# Antibody Fv interface with a DUF5659 domain-containing protein

The target is a DUF5659 domain-containing protein from the Parcubacteria group, and the sequence used may cover just one domain of it. Its site combines a lysine-rich N-terminal segment, several strands with exposed hydrophobic side chains, and the adjoining loops.

Target sequence: MDKNKYFRTANFYAACYLFSRGLELVGINKDNPQKCEFVFIDIPEREILLAAFNFGKENSPEMMVDFRKAVLAIRTLKDKLYQP

Starting Fv: VH: DVQLQESGPSLVKPSQTLSLTCSVTGDSVSSDFWSWIRKFPGNRLEYMGYVFDSADKYYNPSLKSRISITRDTSKNQYYLDLNSVTTEDTATYYCANYPAEYWGQGTLVTVSA VL: DIVLTQSPATLSVTPGNSVSLSCRASQSVGFNFHWYQQKSHESPRLLIKFISRSESGIPSRFSGSGSGTDFTLSINSVETEDFGMYFCQQSTQKPKTFGGGTKLEIK

Predicted starting complex, target first:
């Protein structure tokens, strides 16, 4: 088992960004309901993507997402957060 | 060293419930996602579903009302229950982690009258 | 459901020659695309993950490429231990689906 195969974040918009860029969301850890963790299958490109999300310049290729994918990400992750 | 082993009946009658167990060694069943995958005669693979904890599960929609995947952390096992089987459920059933890096050896289940 | 179509269904090859196995998706699957090998009487094993990344312990003669809807598994200088079934798999959309497989056999 490689424990590094998952990436976890409690940042909703970072999770939406990663989801819209195609990372696989495998679950949400809700043990602390005030700090739910989104669990993704990790890839090496995640580090570059997340850096672009946090510190990137507007219109960089890493920041460009299909608007429909962004909408789908926000809806999907909100629905999963509020499922019992 | 992670090892997975399927166990259960090799013959099930139509309309019954197919129940299989996966025994996990070398890792805790509570620390990963755990899957069931089956291979039909003719080499078609179907991803059946996974379990993470009791709240976070995935079931293939083609199986949704018939399938249940559960776990028992005290025994370090997880389970497949597939209700109302027909001969079309005859397949080799595999347990695997998620994503499927480790696989059990597989168990052939035949559904026949 | 995303349908993965593998071609050819059967590929006969003399050991030492190189081959390419094709997998075409009915819609774009991005990078959550993987290849598995299954030899006779064995469980499947993960060969290539995320289009082109070899799993640990996989011989370097295996490589993956592609994007969007078209993906290829290449095997340079096929060895006798390579014969068996090869399956592609996508995990971008649920349900997670496998291709129908390509049987690699000795010519």
């Amino acid at each position: 088992m490689d424990k590094n195969k998952y990436f976890r974040t409690a940042n909703f918009y970072a999770a939406c960004y990663l989801f819209s860029r195609g990372l696989e969301l495998v679950g949400i850890n809700k043990d602390n309901p005030q700090k739910c963790e989104f669990v993704f299958i990790d890839i090496p490109e995640r580090e570059i993507l997340l850096a672009a999300f946090n510190f990137g310049k507007e219109n960089s290729p890493e920041m460009m997402v299909d608007f429909r994918k962004a909408v789908l990400a926000i809806r999907t992750l909100k629905d999963k957060l509020y499922q019992p | 060293d992670v090892q997975l082993q399927e166990s259960g009946p090799s013959l099930v009658k139509p309309s019954q419930t197919l129940s299989l167990t996966c025994s996990v060694t070398g890792d805790s069943v509570s620390s990963d996602f755990w899957s069931w995958i089956r291979k039909f005669p003719g080499n078609r693979l179907e991803y059946m579903g996974y379990v993470f904890d009791s709240a976070d599960k995935y079931y293939n929609p083609s199986l949704k009302s018939r399938i249940s995947i559960t776990r028992d952390t005290s025994k370090n096992q997880y389970y497949l229950d597939l209700n109302s089987v027909t001969t079309e459920d005859t397949a080799t059933y595999y347990c695997a982690n998620y994503p499927a890096e480790y696989w059990g050896q597989g168990t052939l289940v035949t559904v026949s009258a | 459901d995303i349908v993965l179509t593998q071609s050819p269904a059967t590929l006969s090859v003399t050991p030492g020659n190189s081959v390419s196995l094709s997998c075409r998706a009915s819609q774009s699957v991005g990078f959550n695309f993987h290849w598995y090998q299954q030899k006779s009487h064995e469980s499947p094993r993960l060969l290539i993950k995320f289009i082109s990344r070899s799993e640990s312990g996989i011989p370097s003669r295996f490589s993956g490429s592609g994007s969007g809807t078209d993906f290829t598994l290449s095997i340079n200088s096929v060895e006798t231990e390579d014969f068996g079934m090869y399956f592609c798999q996508q995990s971008t959309q649920k349900p997670k689906t496998f291709g129908g497989g390509t049987k690699l056999e000795i010519k």

Every statement about binding here rests on a computed assessment of predicted structures, with nothing measured. Numbering is sequential along each chain rather than by an antibody scheme. Binder residues carry VH or VL, and residues without a prefix belong to the target.

In the starting model, CDR-H1 meets M1, K5 and Y6, while CDR-H2 follows the strand from V26 to I28. VH Y98 of CDR-H3 lies among E24, V26 and I41, and VL covers G22 to E24 and I41 to E45. Each variant is built on and compared with the incumbent, the best design up to that point.

## The VL face and the target strands

VL S91G, in CDR-L3, is expected to reduce affinity sharply. The serine only grazes E24, and the variant cannot be placed reliably on the target. So light a contact does not explain the loss, though glycine may loosen a loop that needs to hold its shape. The starting design remains the incumbent.

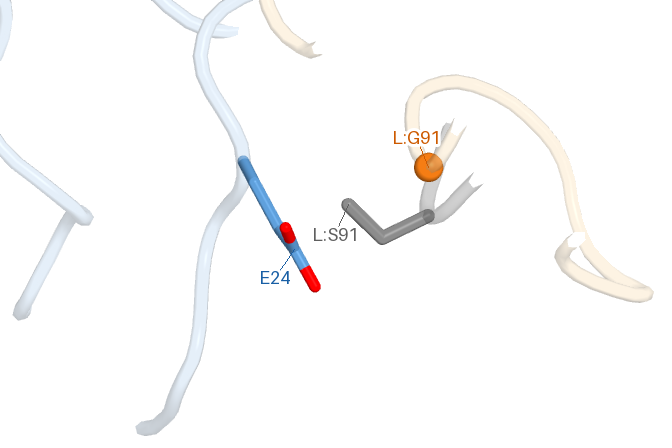
VL S91G is shown beside E24, with the old side chain in gray, the new one in orange and the target in blue. Each close-up shows one of several predicted models, with close polar atoms joined by dashes; only those that persist from model to model count as bonds in the text.

A large reduction in affinity is predicted for VL F50G, in CDR-L2. The phenylalanine rests against I41 and I43, and without it no dependable binding geometry emerges. Glycine presumably leaves these two hydrophobic side chains uncovered, so the ring stays.

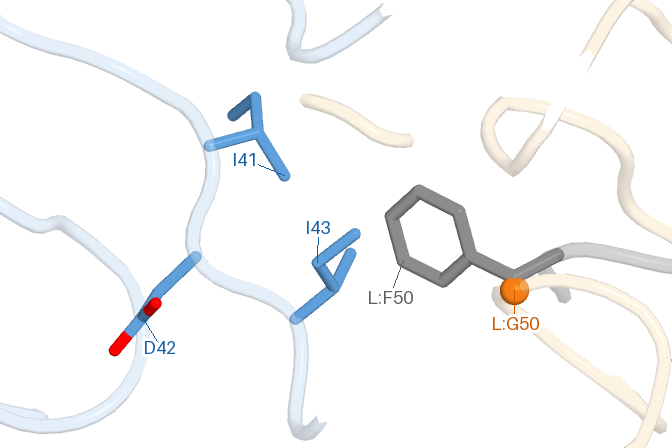
VL F50G is shown with I41, D42 and I43.

VH Y50I, in CDR-H2, leaves expected affinity about the same. The tyrosine's hydrogen bond to the V26 backbone disappears, and isoleucine makes no lasting contact. Meanwhile VH F52 settles against V26 and VH D53 forms a salt bridge with R8, which may compensate. The substitution is not adopted.

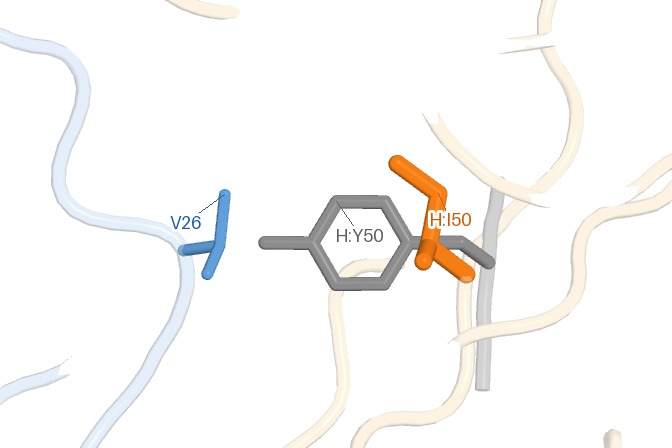
VH Y50I is shown beside V26.

The pair VH D32N/VL S91Y is expected to reduce affinity. In CDR-H1, asparagine keeps the contacts with M1 and Y6, including the Y6 hydrogen bond, but lacks the charge for a salt bridge with K5. VL Y91 presses against E24. VH F33 gains a backbone hydrogen bond to Y6, while VH Y98 loses its own to K5 and VL F50 leaves I41. Either the missing charge or the added bulk could be responsible, and neither substitution is kept.

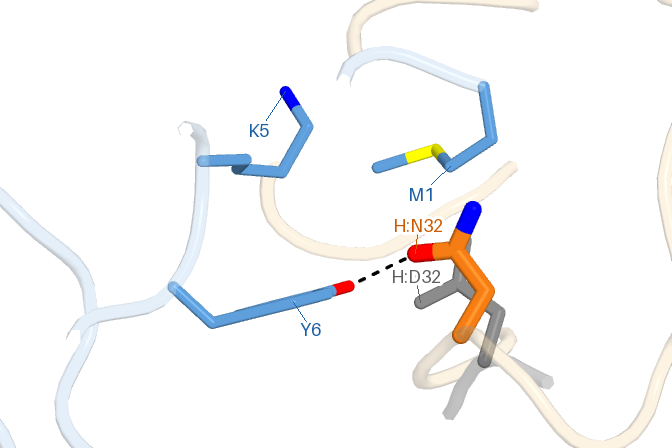
VH D32N is shown with M1, K5 and Y6.

With VH Y50I/VL S91M, predicted affinity falls steeply. The original residues bond to the V26 backbone and brush E24, respectively, but the variant's placement is too uncertain to assign contacts. Since VH Y50I alone is neutral, suspicion falls on methionine being too large for its position, although the two may interact. The incumbent stands.

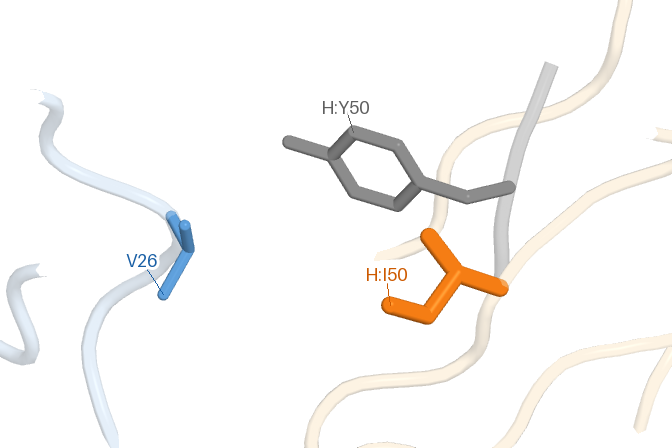
The VH Y50I substitution of this pair is shown with V26.

## The target's N-terminus and CDR-H3

VH D27Y, in CDR-H1, makes no appreciable difference to expected affinity. Aspartate lies against M1, whereas tyrosine finds no stable partner, and VL F50 loses contact with I41. The contact between this position and M1 appears dispensable. The aspartate is retained.

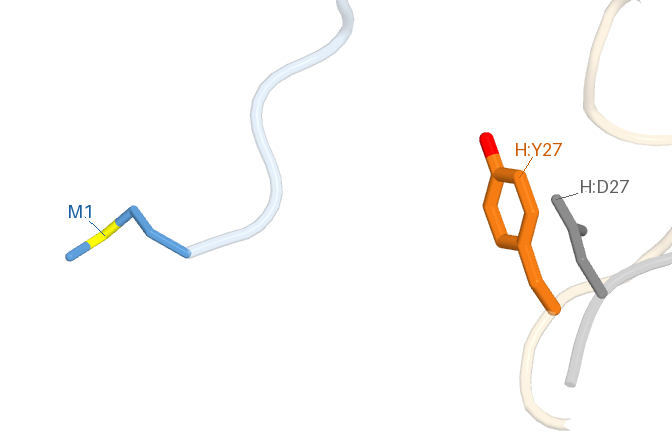
VH D27Y is shown beside M1.

Affinity is predicted to hold level with VH N97W, in CDR-H3. Asparagine touches only M1, while the larger indole also reaches D2 and K5. VH D27 and VH D32 form salt bridges with K3, and VH F52 meets N29. However, VH D32 gives up its K5 salt bridge and Y6 hydrogen bond, and VL F50 leaves I41. The exchange seems roughly even, and the incumbent is unchanged.

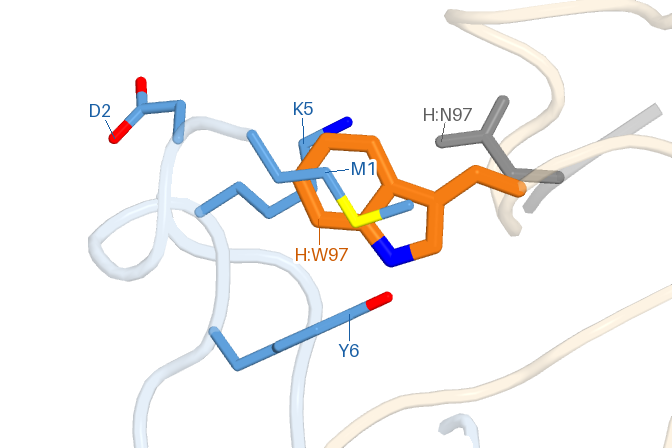
VH N97W is shown with M1, D2, K5 and Y6.

VH Y98R/VL F31G is expected to reduce affinity greatly. VH Y98 normally hydrogen-bonds to E24, lies against V26 and I41, and bonds to K5 and Y6 through its backbone. VL F31, in CDR-L1, covers G22, L23 and I43. With both rings gone, no trustworthy complex is obtained. Arginine could in principle pair with E24 but probably suits the hydrophobic neighbors poorly, although this variant does not isolate its effect. The pair is dropped.

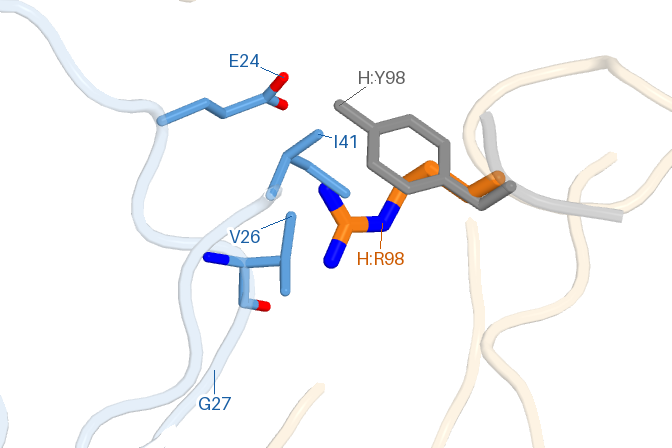
VH Y98R is shown with E24, V26, G27 and I41, with the variant superimposed on the incumbent's pose.

## CDR-H1 and the surrounding loops

VH F33I/VH D53N is expected to enhance affinity. In CDR-H1, isoleucine keeps the phenylalanine's contacts with Y6 and V26, lets go of G27 and adds a backbone hydrogen bond to Y6. In CDR-H2, an aspartate close to the acidic D31 becomes a neutral asparagine that skims I28. VH D27 moves from M1 to a salt bridge with K3, VH D32 also reaches K3, and VH F52 meets G27. The hydrogen bonds from VH Y50 to V26 and from VH Y98 to Y6 are lost. Relief of charge repulsion and a better-seated CDR-H1 are both plausible causes. The pair is carried forward as the new incumbent.

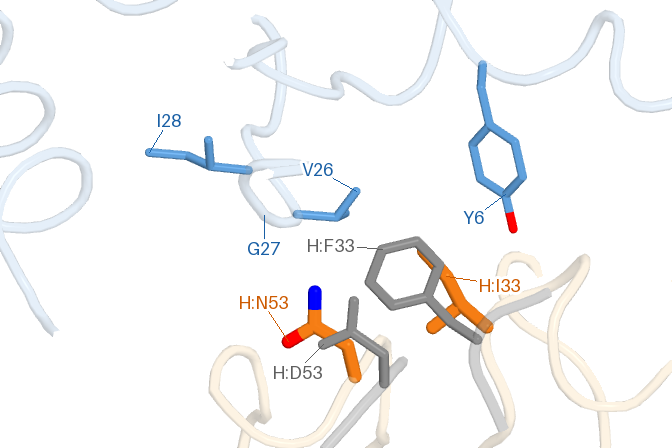
VH F33I/VH D53N is shown with Y6, V26, G27 and I28.

For VH D27Y/VL F31Y, the prediction is reduced affinity. VH Y27 trades the K3 salt bridge for contact with M1, and VH D32 also leaves K3. VL Y31 keeps I43 but shifts from G22 and L23 to E45, while VL N32 loses its hydrogen bond to the G22 backbone. VH D27Y is neutral in the starting design, where it has no salt bridge to break, so the cost here could come from either chain. Neither substitution is retained.

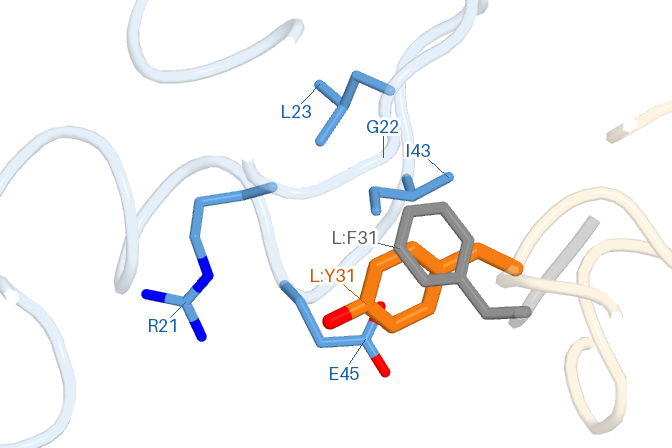
VL F31Y is shown with R21, G22, L23, I43 and E45.

On its own, VH I33Y is expected to enhance affinity. Tyrosine gives up the backbone hydrogen bond to Y6 but spans M1 as well as Y6 and V26. VH D32 closes against Y6, VH Y50 regains its bond to the V26 backbone, and VH D56 leans on I28. In return, VH F52 leaves G27 and V39, and VH D56 loses a salt bridge with K80. The broad ring probably fills the space between the N-terminus and the strands better than isoleucine does. The incumbent now carries VH Y33 and VH N53.

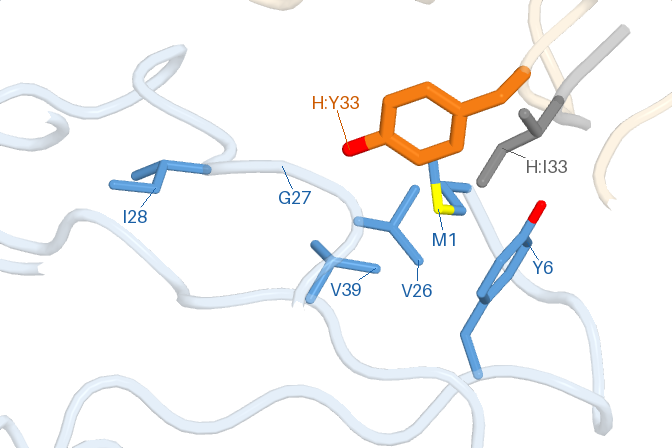
VH I33Y is shown with M1, Y6, V26, G27, I28 and V39.

VH Y33D/VH D56L brings a large drop in expected affinity. VH D33 touches and hydrogen-bonds to Y6 but no longer reaches M1 or V26. In CDR-H2, VH L56 spreads over G27, I28, N29 and V39, without the aspartate's bond to the I28 backbone. VH F52 gains Y6 and V26, and the VH A55 backbone bonds to D31, but VH D27 loses its K3 salt bridge and VH D32 detaches from Y6. The added nonpolar contact apparently cannot replace the ring and the lost polar links. The incumbent stays.

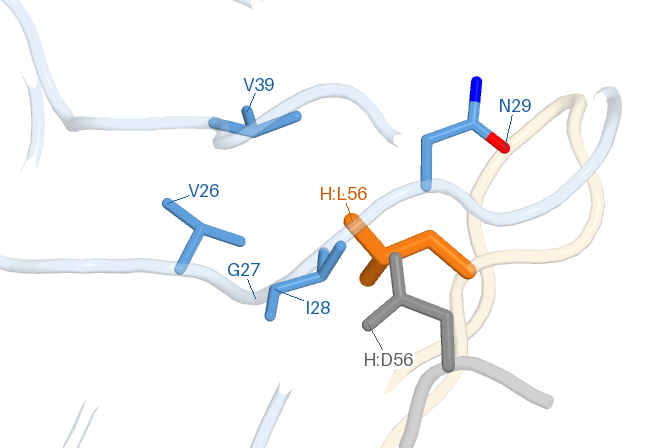
VH D56L is shown with V26, G27, I28, N29 and V39.

Affinity is expected to be much reduced by VH D32G/VH Y98F. Glycine merely brushes Y6, forfeiting the hydrogen bond there, the K5 salt bridge and the K3 contact. Phenylalanine still covers V26 and I41, and its backbone bonds to Y6 instead of K5, but it has no hydroxyl to offer E24. VH P99 gains contact with K5, and VL K94 loses a hydrogen bond to the L25 backbone. Each substitution removes a polar anchor, so either or both may account for the loss. Both are discarded.

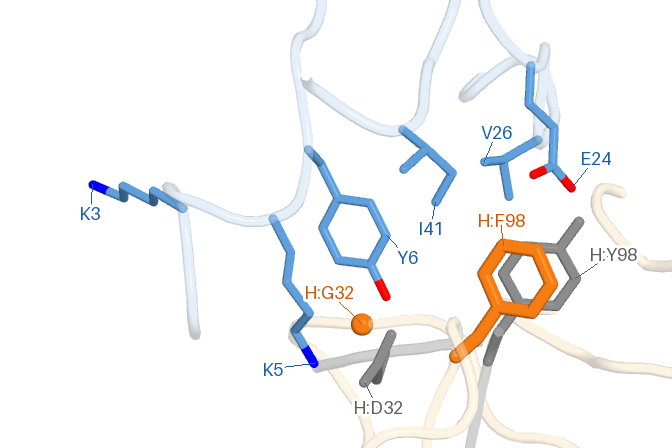
VH D32G/VH Y98F is shown with K3, K5, Y6, E24, V26 and I41.

VH D27E/VL S91E is predicted to reduce affinity severely. In the incumbent, VH D27 pairs with K3 and VL S91 sits at the edge of E24, but the variant has no reliable placement to compare. VH E27 preserves the charge, whereas VL E91 introduces a larger, acidic side chain near another acid. That makes the VL substitution the likelier cause, though an unproven one. The pair is set aside.

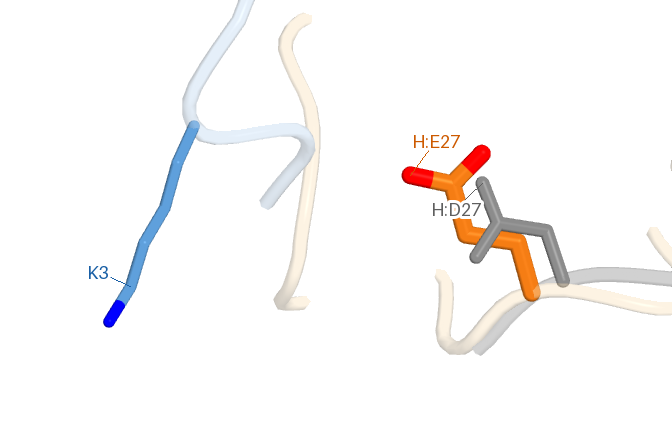
VH D27E is shown beside K3.

## CDR-L1 and the hydrophobic patch

Expected affinity is essentially unchanged by VH F52L/VL N32S. In CDR-H2, leucine touches M1 as phenylalanine does. In CDR-L1, serine hydrogen-bonds to E24 in place of the asparagine's bond to the G22 backbone. VL F31 picks up a backbone bond to G22 and contact with E45, and VL T92 meets G22. VH Y98 no longer rests on E24, and VH E101 loses its K5 salt bridge. Gains and losses seem to cancel, and the incumbent is kept.

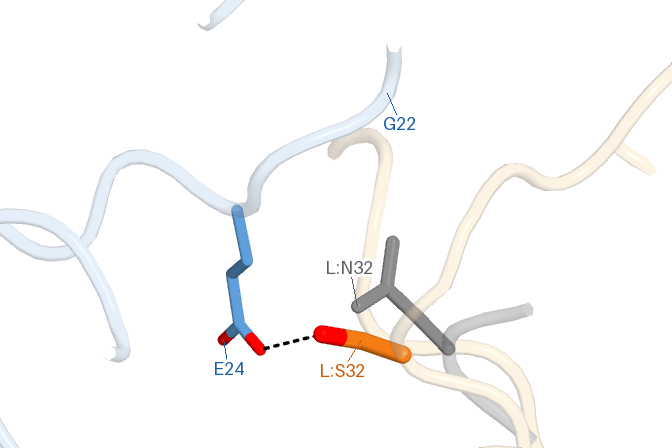
VL N32S is shown with G22 and E24.

VL F31G alone is expected to leave affinity about where it is. The ring's contacts with G22, L23 and I43 vanish, and glycine offers nothing lasting in their place, so they seem to contribute little. This points to VH Y98R as the main liability in the earlier pair, although the background differs. The substitution is not carried forward.

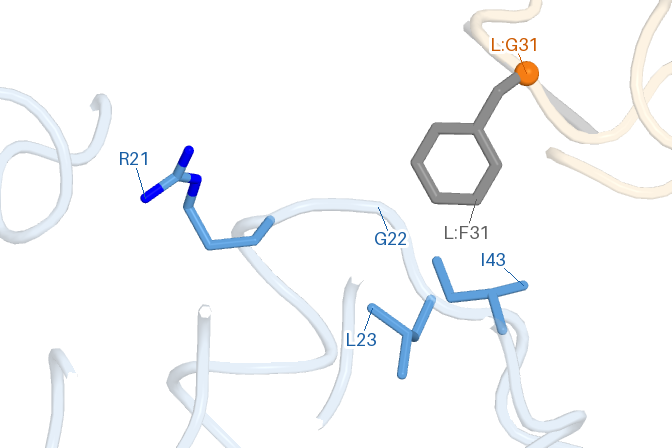
VL F31G is shown with R21, G22, L23 and I43.

Combined as VH Y33F/VH P99E, substitutions in CDR-H1 and CDR-H3 are expected to reduce affinity sharply. Phenylalanine keeps Y6 and V26 but exchanges M1 for V39. Glutamate lies against I41 as proline does, putting a charge on a hydrophobic surface and removing a constraint on the loop. VL K94 gains a bond to the V26 backbone, but VH D27 and VH D32 lose K3, and VH F52 loses M1. A looser hold on the N-terminus and the poorly matched charge may both contribute. The incumbent remains.

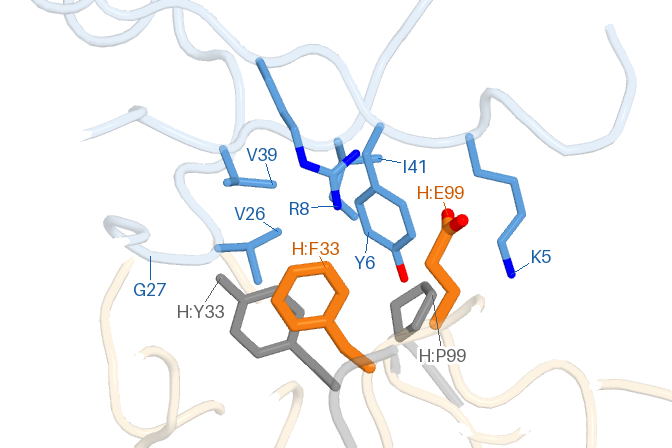
VH Y33F/VH P99E is shown with K5, Y6, R8, V26, G27, V39 and I41.

## The whole interface

The best design overall differs from the start by VH F33Y/VH D53N. It is expected to have much higher affinity than the starting Fv, and its interface is modelled with confidence.

Final Fv: VH: DVQLQESGPSLVKPSQTLSLTCSVTGDSVSSDYWSWIRKFPGNRLEYMGYVFNSADKYYNPSLKSRISITRDTSKNQYYLDLNSVTTEDTATYYCANYPAEYWGQGTLVTVSA VL: DIVLTQSPATLSVTPGNSVSLSCRASQSVGFNFHWYQQKSHESPRLLIKFISRSESGIPSRFSGSGSGTDFTLSINSVETEDFGMYFCQQSTQKPKTFGGGTKLEIK

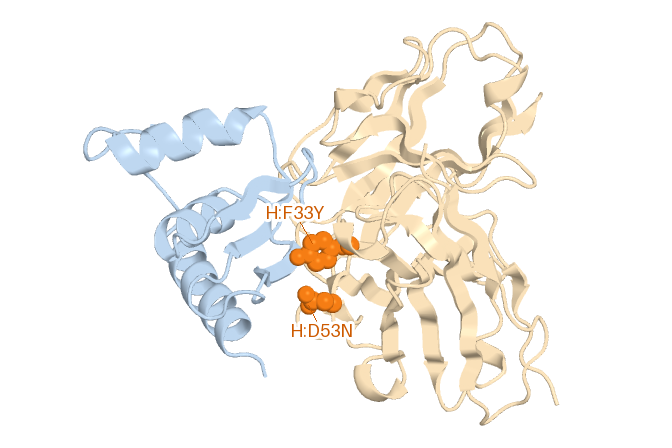
The final complex is shown with the target in pale blue, the binder in pale orange and the side chains of VH F33Y/VH D53N as orange spheres.

The predictions favor aromatic cover for the target's hydrophobic surface: VH Y33 across M1, Y6 and V26, VL F50 on I41 and I43, and VH Y98 on V26 and I41 with its hydroxyl available to E24. Single substitutions support the first two, while the case for VH Y98 rests on pairs.

Around this core, the favored design matches the target's charges. VH D27, VH D32 and VH E101 face K3 and K5, VL K96 pairs with E24, and neutral VH N53 replaces an acid near D31. It also keeps VH D56 bonded to the I28 backbone and VH P99 against I41, although their individual contributions are unresolved. VL S91 is best left as serine despite its minimal contact, since every variant that replaces it has lower predicted affinity.

VH Y50, VH F52, VH N97, VL F31 and VL N32 each tolerate a replacement in at least one setting, without predicted gain. The predictions argue against stripping the core rings, placing charges on the patch formed by V26 and I41, putting acids beside E24 or D31, and giving up the polar links to K3, K5 and Y6.